The target was a DUF5753 domain-containing protein from an unclassified Amycolatopsis.

Target sequence: MLELARNAHEPNWLEAPHSLPAVVECERTASSIFVWNPTLLPGPLQIAEYTRPILETPPTPEIEQQLMIRLGRQEVLTRRNPSPYTAILGEAALRQGIGGAGGMIAQLRHLLVMARKNHVTLRVLPSGIGWHPGLVGPFTVFDFEDLPSIVSVEHHRGSAYLYDEGYVAGYKAAAKIVLNLAMSEQESLALIAEVITELEATQ

Starting minibinder sequence: SSVDKTMFEFLKLMYEFSDDEEESAAFMRIFLRMAKVYREAKRQNQNLSPEEFYDAVAAKLSDEDKEVLERLFRRFLRRLSR

This is the structural model for those sequences.
Amino acid sequence: MLELARNAHEPNWLEAPHSLPAVVECERTASSIFVWNPTLLPGPLQIAEYTRPILETPPTPEIEQQLMIRLGRQEVLTRRNPSPYTAILGEAALRQGIGGAGGMIAQLRHLLVMARKNHVTLRVLPSGIGWHPGLVGPFTVFDFEDLPSIVSVEHHRGSAYLYDEGYVAGYKAAAKIVLNLAMSEQESLALIAEVITELEATQ
Amino acid sequence: SSVDKTMFEFLKLMYEFSDDEEESAAFMRIFLRMAKVYREAKRQNQNLSPEEFYDAVAAKLSDEDKEVLERLFRRFLRRLSR
């Protein structure tokens, strides 16, 4: 792994390759979670029909074990006394066809179920509205009660966990912009239902 | 500053020894405490020695997490002596 903090100043992140237990610890400990993903659905919202194709290409060793572990992340949303969870999804994330039409329909129906929970806020940011900082890529803001906030950025080889106050503030500002540009929760659920109908027509 | 250098060296050690998924949750808990100590020191313009940084981080950890931190700190000290 190449070092991401090679400059002569100060490191601004922890690099954690293949660290599913680390992200789970953040999710378990956080007092609130904000996720932005322009192209894919966040792990805690995924079902097996969606997650399995992702693990198949490139092939993940021990895929059934890895699938079970990843599906366990749903617990952050379904446990007793769950923390507030806000997911802003790019419209493209609804339309990727992951798992084929049937798998995608099942996944989108699951989003509608999860959105009814009081602690889950689900909104969609429409495609084609011009520039906004969310176009750079996905990120997650973890807030804690007695710890400083951190930001995670997933990449092909792992995740970076940003702890620097200036970097975290920058991502929180981006989160605000993305949230402000997203459709209302009601409009977002209606769009999800429309995508389901479109996919059903192709079956 | 010395707290920046100490934070960076601990992050490097955690990365180098992150292959053990069983310890990844402990590493994250330690990292979160390190981030707190670091931010407080920066805000107060404090220059913590590595030992002072270690003590501040360790003060809020479980015994199991303290053992993980101790292994990292011992490796940090050996690296400085080489």
């Amino acid at each position: 792994m190449l070092e991401l903090a090679r400059n002569a100043h100060e490191p601004n992140w922890l690099e954690a390759p293949h660290s599913l237990p680390a992200v789970v610890e953040c999710e378990r400990t956080a007092s609130s979670i904000f996720v932005w993903n322009p192209t894919l659905l966040p792990g805690p919202l995924q079902i097996a029909e969606y997650t399995r194709p992702i693990l198949e290409t490139p092939p993940t060793p021990e895929i059934e074990q890895q699938l079970m572990i990843r599906l366990g992340r749903q617990e952050v949303l379904t446990r007793r006394n769950p923390s507030p969870y806000t997911a802003i999804l790019g419209e493209a994330a609804l339309r990727q066809g992951i798992g084929g039409a049937g798998g995608m329909i099942a996944q989108l129906r699951h989003l509608l179920v999860m959105a009814r929970k009081n602690h889950v806020t689900l909104r969609v940011l429409p495609s084609g509205i011009g520039w906004h900082p969310g176009l750079v890529g996905p990120f997650t803001v973890f807030d804690f009660e007695d710890l400083p906030s951190i930001v995670s950025v997933e990449h092909h080889r792992g995740s970076a966990y940003l702890y620097d106050e200036g970097y975290v503030a920058g991502y929180k500002a981006a989160a605000k912009i993305v949230l402000n540009l997203a459709m209302s929760e009601q409009e977002s659920l209606a769009l999800i239902a429309e995508v389901i109908t479109e996919l059903e027509a192709t079956q | 500053s010395s707290v920046d250098k100490t934070m960076f060296e601990f992050l490097k050690l955690m990365y180098e020894f992150s292959d053990d998924e069983e310890e990844s949750a402990a590493f994250m808990r330690i990292f979160l405490r390190m981030a707190k100590v670091y931010r407080e020191a920066k805000r107060q313009n404090q220059n913590l020695s590595p030992e002072e940084f270690y003590d501040a981080v360790a003060a809020k950890l479980s015994d199991e997490d303290k053992e993980v931190l101790e292994r990292l700190f011992r490796r940090f000290l050996r690296r400085l002596s080489r």

All structures and binding outcomes described here were computed predictions, not measurements.

Round 1 made the replacement L32D in the binder's second helix, and the variant was far less likely to bind, by the model. L32 had rested against a hydrophobic patch formed by target F144, L147 and I150, whereas with aspartate the binder could not be placed reliably on the target. Burying a charge among nonpolar side chains means stripping away its water with little in return, which probably explained the large loss. The starting design remained the parent sequence.

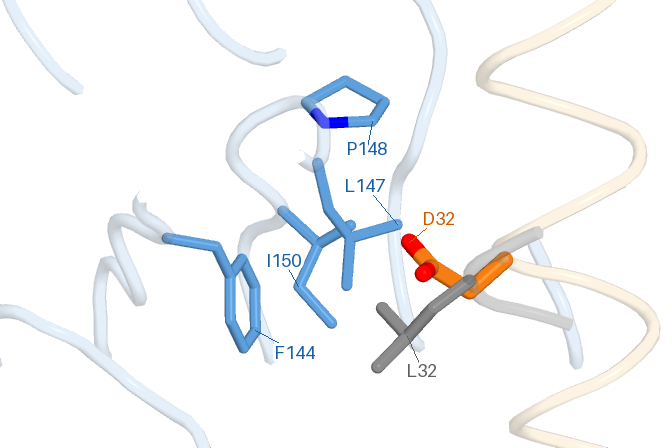
L32D laid onto the earlier design's pose, with the old side chain gray, the new one orange, and target F144, L147, P148 and I150 blue. Each close-up shows one of several predicted models, with close polar atoms joined by dashes; the text goes by what most predictions agree on, which may be fewer bonds.

Round 2 tried R43H, farther along the same helix, and came out ahead in the prediction. R43 had made no lasting contact with the target, while H43 formed a hydrogen bond to target E165. Arginine might seem the natural partner for glutamate, but the shorter, less flexible histidine may have held its donor group in a better place. R43H became part of the parent sequence.

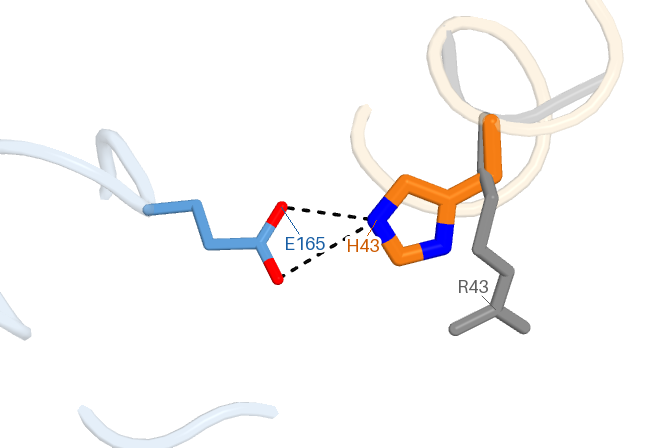
R43H shown with target E165.

In round 3, K5E in the first helix was paired with S24A in the second, giving what was expected to be a stronger binder. Binder position 5 had no consistent target partner before or after, and position 24 lay against target P21 in both designs. Alanine favors a helix more than serine does and suits the nonpolar proline ring, although the charge reversal at position 5 could also have contributed. Both replacements were carried forward.

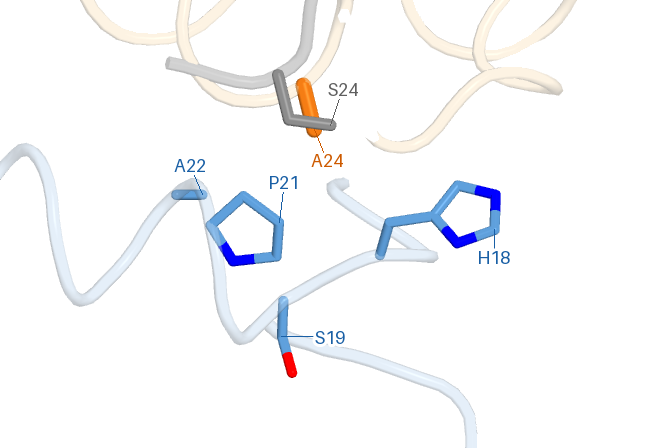
S24A shown with target H18, S19, P21 and A22.

Round 4 combined A24R and A35V, both in the second helix, and the prediction put the pair behind the parent sequence. R24 still touched target P21, and V35 pressed against target P148 and Y163, which alanine had only grazed. In the first helix, however, binder L11 lost target W13 and L14, and binder Y15 exchanged target E15 for A16. One or both larger side chains may have shifted the binder, gaining local contact at the expense of packing elsewhere. Neither was kept.

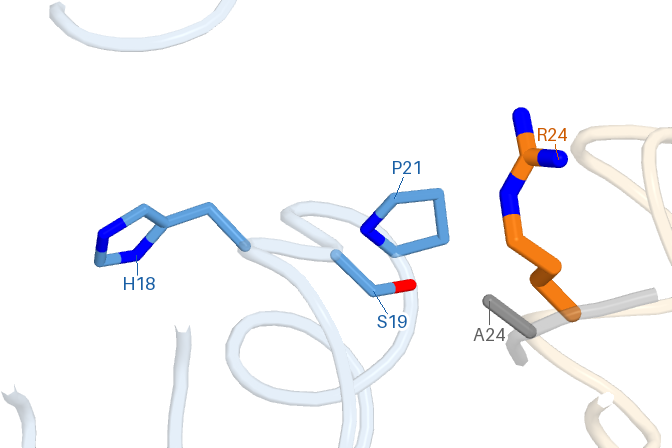
A24R shown with target H18, S19 and P21.

Round 5 introduced L11N and Q44A, and the model rated this variant less likely to bind. From the first helix, L11 had reached target W13, L14 and Y163, but asparagine retained only L14. Binder position 44, in the second helix, did not engage the target in either form. Putting a polar amide among aromatic and aliphatic groups was therefore the likelier cause, though the replacements were not separated. The parent sequence stayed as it was.

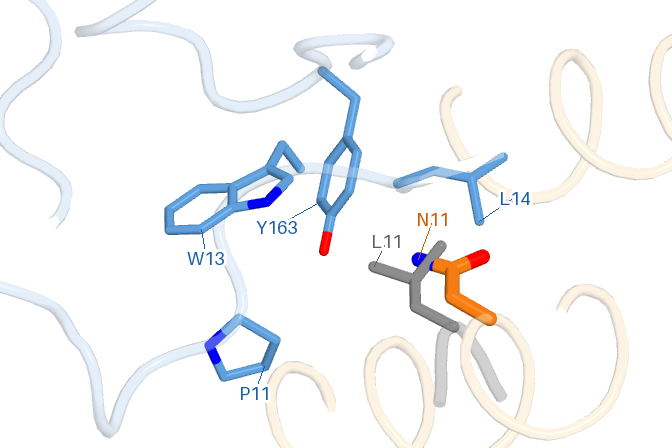
L11N shown with target P11, W13, L14 and Y163.

Round 6 paired L11N with Y38H, and a weaker binder was expected. N11 again touched only target L14, and binder F31 lost target I150. In the second helix, H38 stayed against target Y163, as tyrosine had, and added a hydrogen bond to it, while binder A35 also settled against that ring. These gains apparently did not make up for the lost hydrophobic packing. The variant was dropped, and suspicion fell on L11N, which it shared with the previous round.

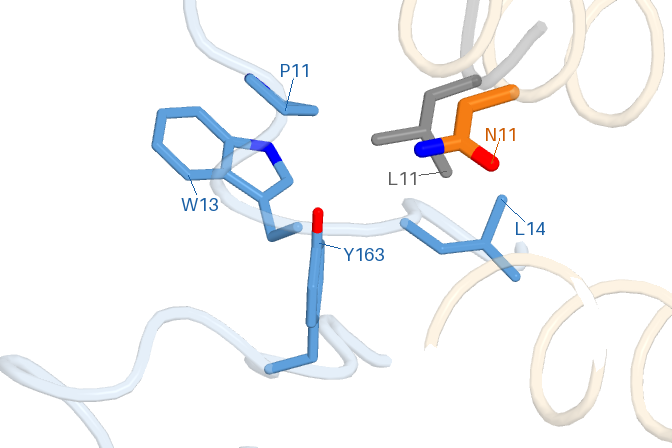
L11N in the round 6 variant, with target P11, W13, L14 and Y163.

Round 7 tested F8A alone in the first helix and came out about level with the parent sequence in the prediction. F8 had only brushed target P11, whereas A8 sat against target E10 and P11. The large aromatic ring thus seemed dispensable, but the closer fit of alanine brought no clear benefit on its own. The parent sequence kept F8.

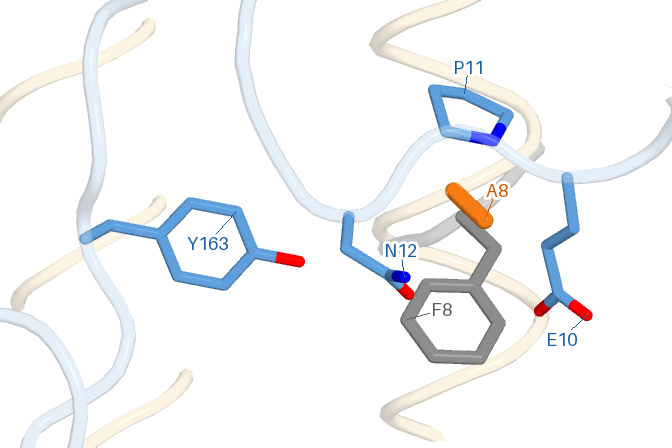
F8A shown with target E10, P11, N12 and Y163.

In round 8, L13I and R39Q left the design about as likely to bind as before, by the model. Binder position 13, in the first helix, had no regular contact with the target as either residue. In the second helix, R39 had lain against target P148 and E165, and glutamine kept only P148. Binder L11 also slipped away from target W13. The contacts did not explain why these losses cost so little, and neither replacement was adopted.

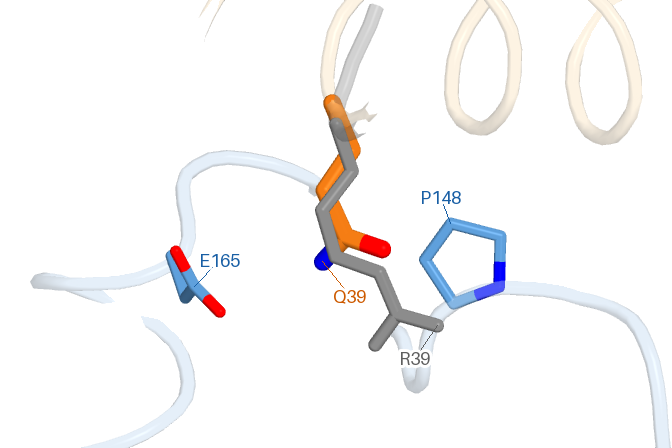
R39Q shown with target P148 and E165.

Round 9 placed A25W and F27Y in the second helix, and the variant fell far behind in the prediction. Binder A25 had only skimmed target P21 and E25, and binder F27 had had no stable target contact. After the change, no dependable arrangement of the complex emerged. Tryptophan may have been too large for the gap beside the target helix, or the new tyrosine hydroxyl may have disturbed the binder's own packing. Both were discarded.

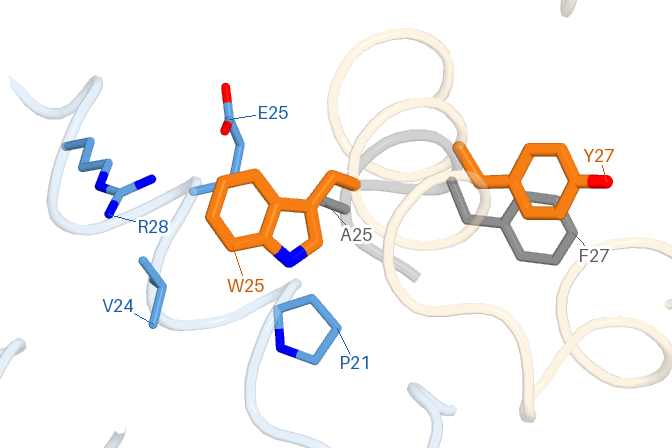
A25W and F27Y shown with target P21, V24, E25 and R28.

Round 10 took Y38H by itself, and the expected binding strength was essentially unchanged. Histidine lay against target Y163 just as tyrosine had, this time without a hydrogen bond, and binder A35 gained contact with the same residue. A smaller ring seemed sufficient here, which strengthened the case against L11N in round 6. The parent sequence was left unaltered.

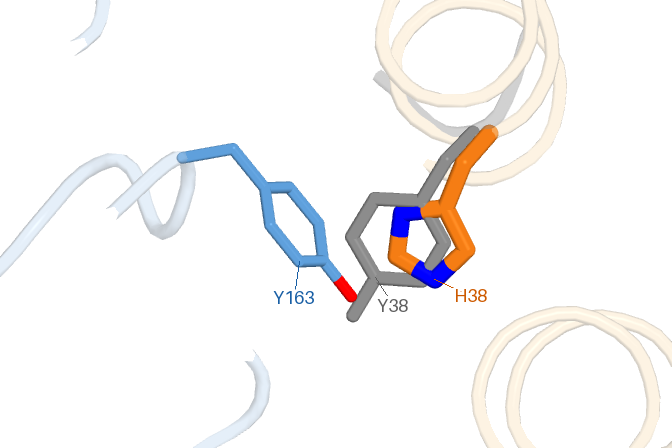
Y38H shown with target Y163.

Round 11 brought together L11Y and R33E, and the model made binding much less likely. Binder L11 had fitted against target W13, L14 and Y163, and binder R33, in the second helix, against target L147. The variant gave no trustworthy complex. Tyrosine might have crowded the space that leucine filled, while glutamate might have been unwelcome near target L147 and its acidic neighbor D146. The blame could not be divided, and the pair was set aside.

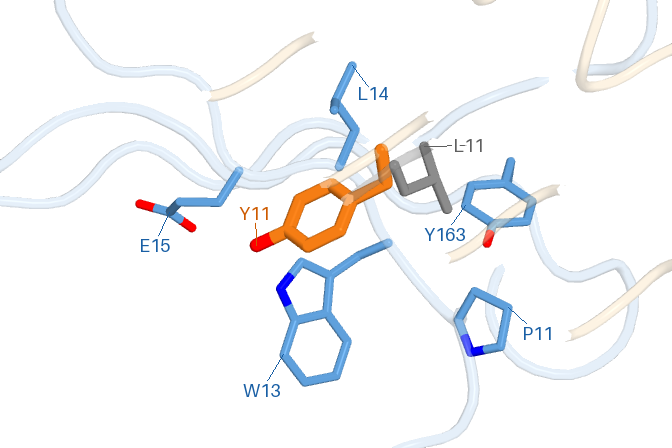
L11Y shown with target P11, W13, L14, E15 and Y163.

With L11S, K12R and A24T, round 12 produced a design expected to be a weaker binder. S11 held on to target L14 but gave up W13 and Y163. Binder position 12 still had no steady partner, and T24 touched target A22 as well as P21. The pattern resembled that of L11N, suggesting that small, polar serine could not cover the surface that leucine did, although the other replacements may have played a part. None entered the parent sequence.

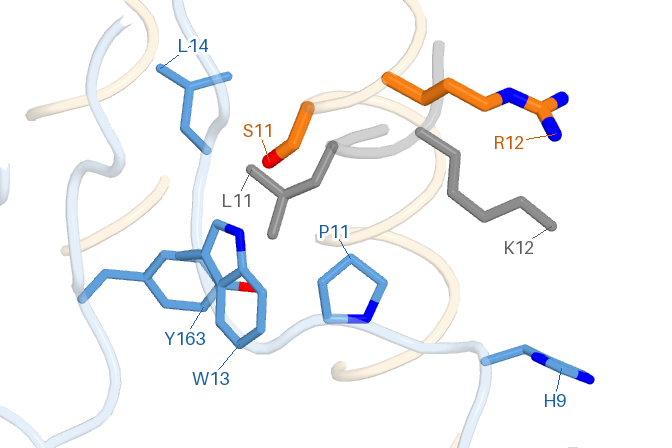
L11S and K12R shown with target H9, P11, W13, L14 and Y163.

Round 13 joined F8A and Y38H with R75I in the fourth helix, and the combination came out ahead in the prediction. A8 rested on target P11, which phenylalanine had scarcely reached, and H38 kept the contact with target Y163 while adding a hydrogen bond. Binder A35 also packed against that tyrosine, and binder R39 regained a hydrogen bond to its backbone seen in the starting design. Position 75 made no sustained target contact as either arginine or isoleucine.

F8A and Y38H had each been neutral in this same parent sequence. Together, the smaller side chains may have let the binder seat more closely around target Y163, but an indirect effect of R75I could not be excluded. All three were carried forward.

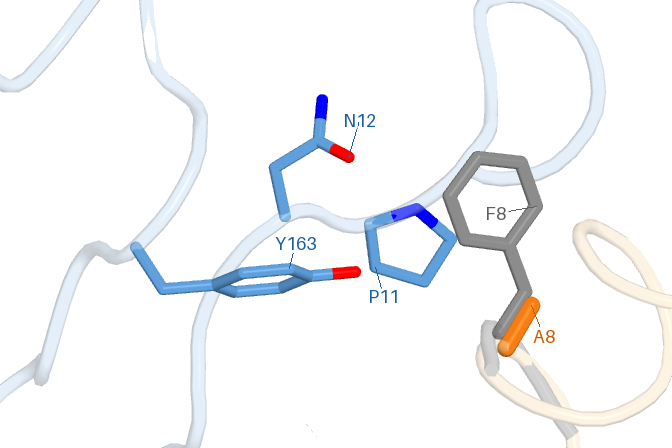
F8A in the round 13 variant, with target P11, N12 and Y163.

Round 14 made L48P in a binder loop and S81A in the fourth helix, and the prediction showed no real difference from the new parent sequence. Neither position engaged the target before or after. Proline often disrupts helices but is more easily accommodated in loops, which may be why it was tolerated. The replacements were not retained.

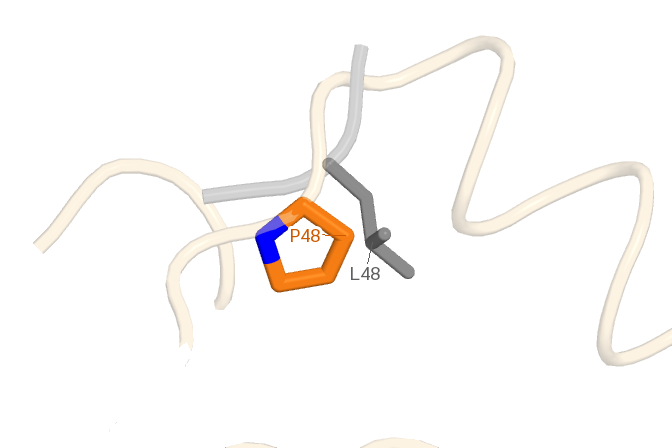
L48P, with no target residue close enough to be drawn.

Round 15 combined L11N, M14I and L48P, yielding a design less likely to bind, by the model. N11 kept target L14 and traded leucine's packing on target W13 for hydrogen bonds to the backbone of target E10 and W13. Nearby in the first helix, binder I14 touched target L14 as methionine had, while P48 found no target partner. Binder D4 and H43 gained packing on target P11 and E165, respectively, but binder E21 lost target P21 and binder F31 lost target I150. The new hydrogen bonds probably did not repay the lost nonpolar contact, though M14I could have shared responsibility. The parent sequence stood.

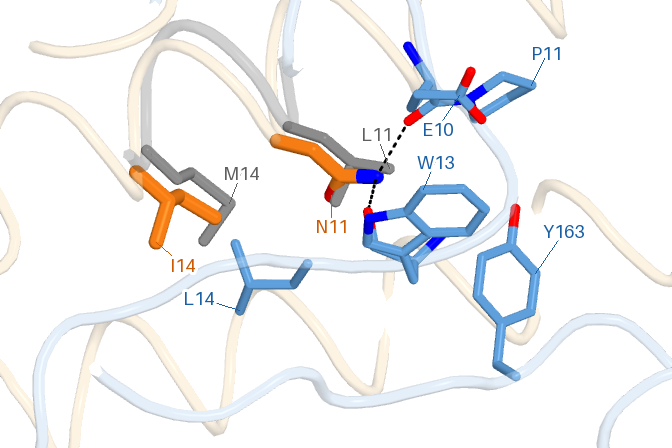
L11N and M14I shown with target E10, P11, W13, L14 and Y163.

The best design was the one from round 13, carrying K5E, F8A, S24A, Y38H, R43H and R75I. It was expected to be a far stronger binder than the starting design, and its interface was predicted with confidence.

Final sequence: SSVDETMAEFLKLMYEFSDDEEEAAAFMRIFLRMAKVHREAKHQNQNLSPEEFYDAVAAKLSDEDKEVLERLFRIFLRRLSR

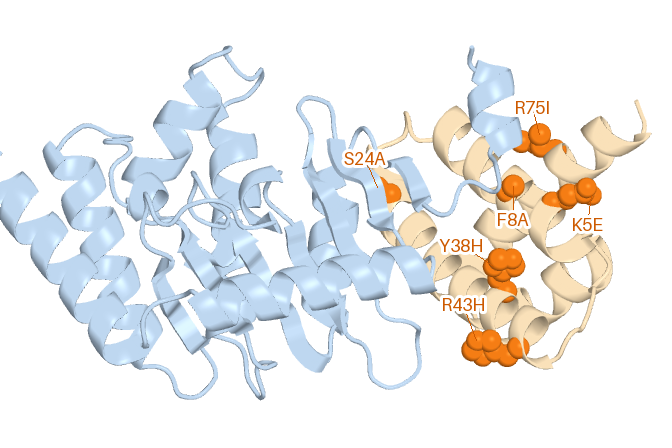
The whole final complex, with the target pale blue, the binder pale orange and the side chains that differ from the start as orange spheres.

Overall, the predictions favored a hydrophobic face built from the binder's first two helices. Binder L11 covered target W13 and L14, with binder M14 also on target L14 and binder M7 on target Y163. Binder M28 met target A22, E25, C26 and Y161, binder F31 spanned target L14, I150, Y161 and Y163, and binder L32 occupied the patch at target F144, L147 and I150. M7, M28 and F31 were never varied, so their importance rested on contacts alone.

Around this face, the favored design placed polar groups: binder R29 formed a salt bridge with target E25, binder K36 and R39 hydrogen-bonded to the backbone of target D146 and Y163, and binder H38 and H43 hydrogen-bonded to target Y163 and E165, respectively. It had small alanines at binder positions 8, 24, 25 and 35, although A8 and H38 came out ahead only together with I75. The predictions argued against an acidic residue at binder position 32 and, on the evidence of combined replacements, against exchanging L11 for a polar or bulky aromatic residue or adding bulk at positions 24, 25 and 35.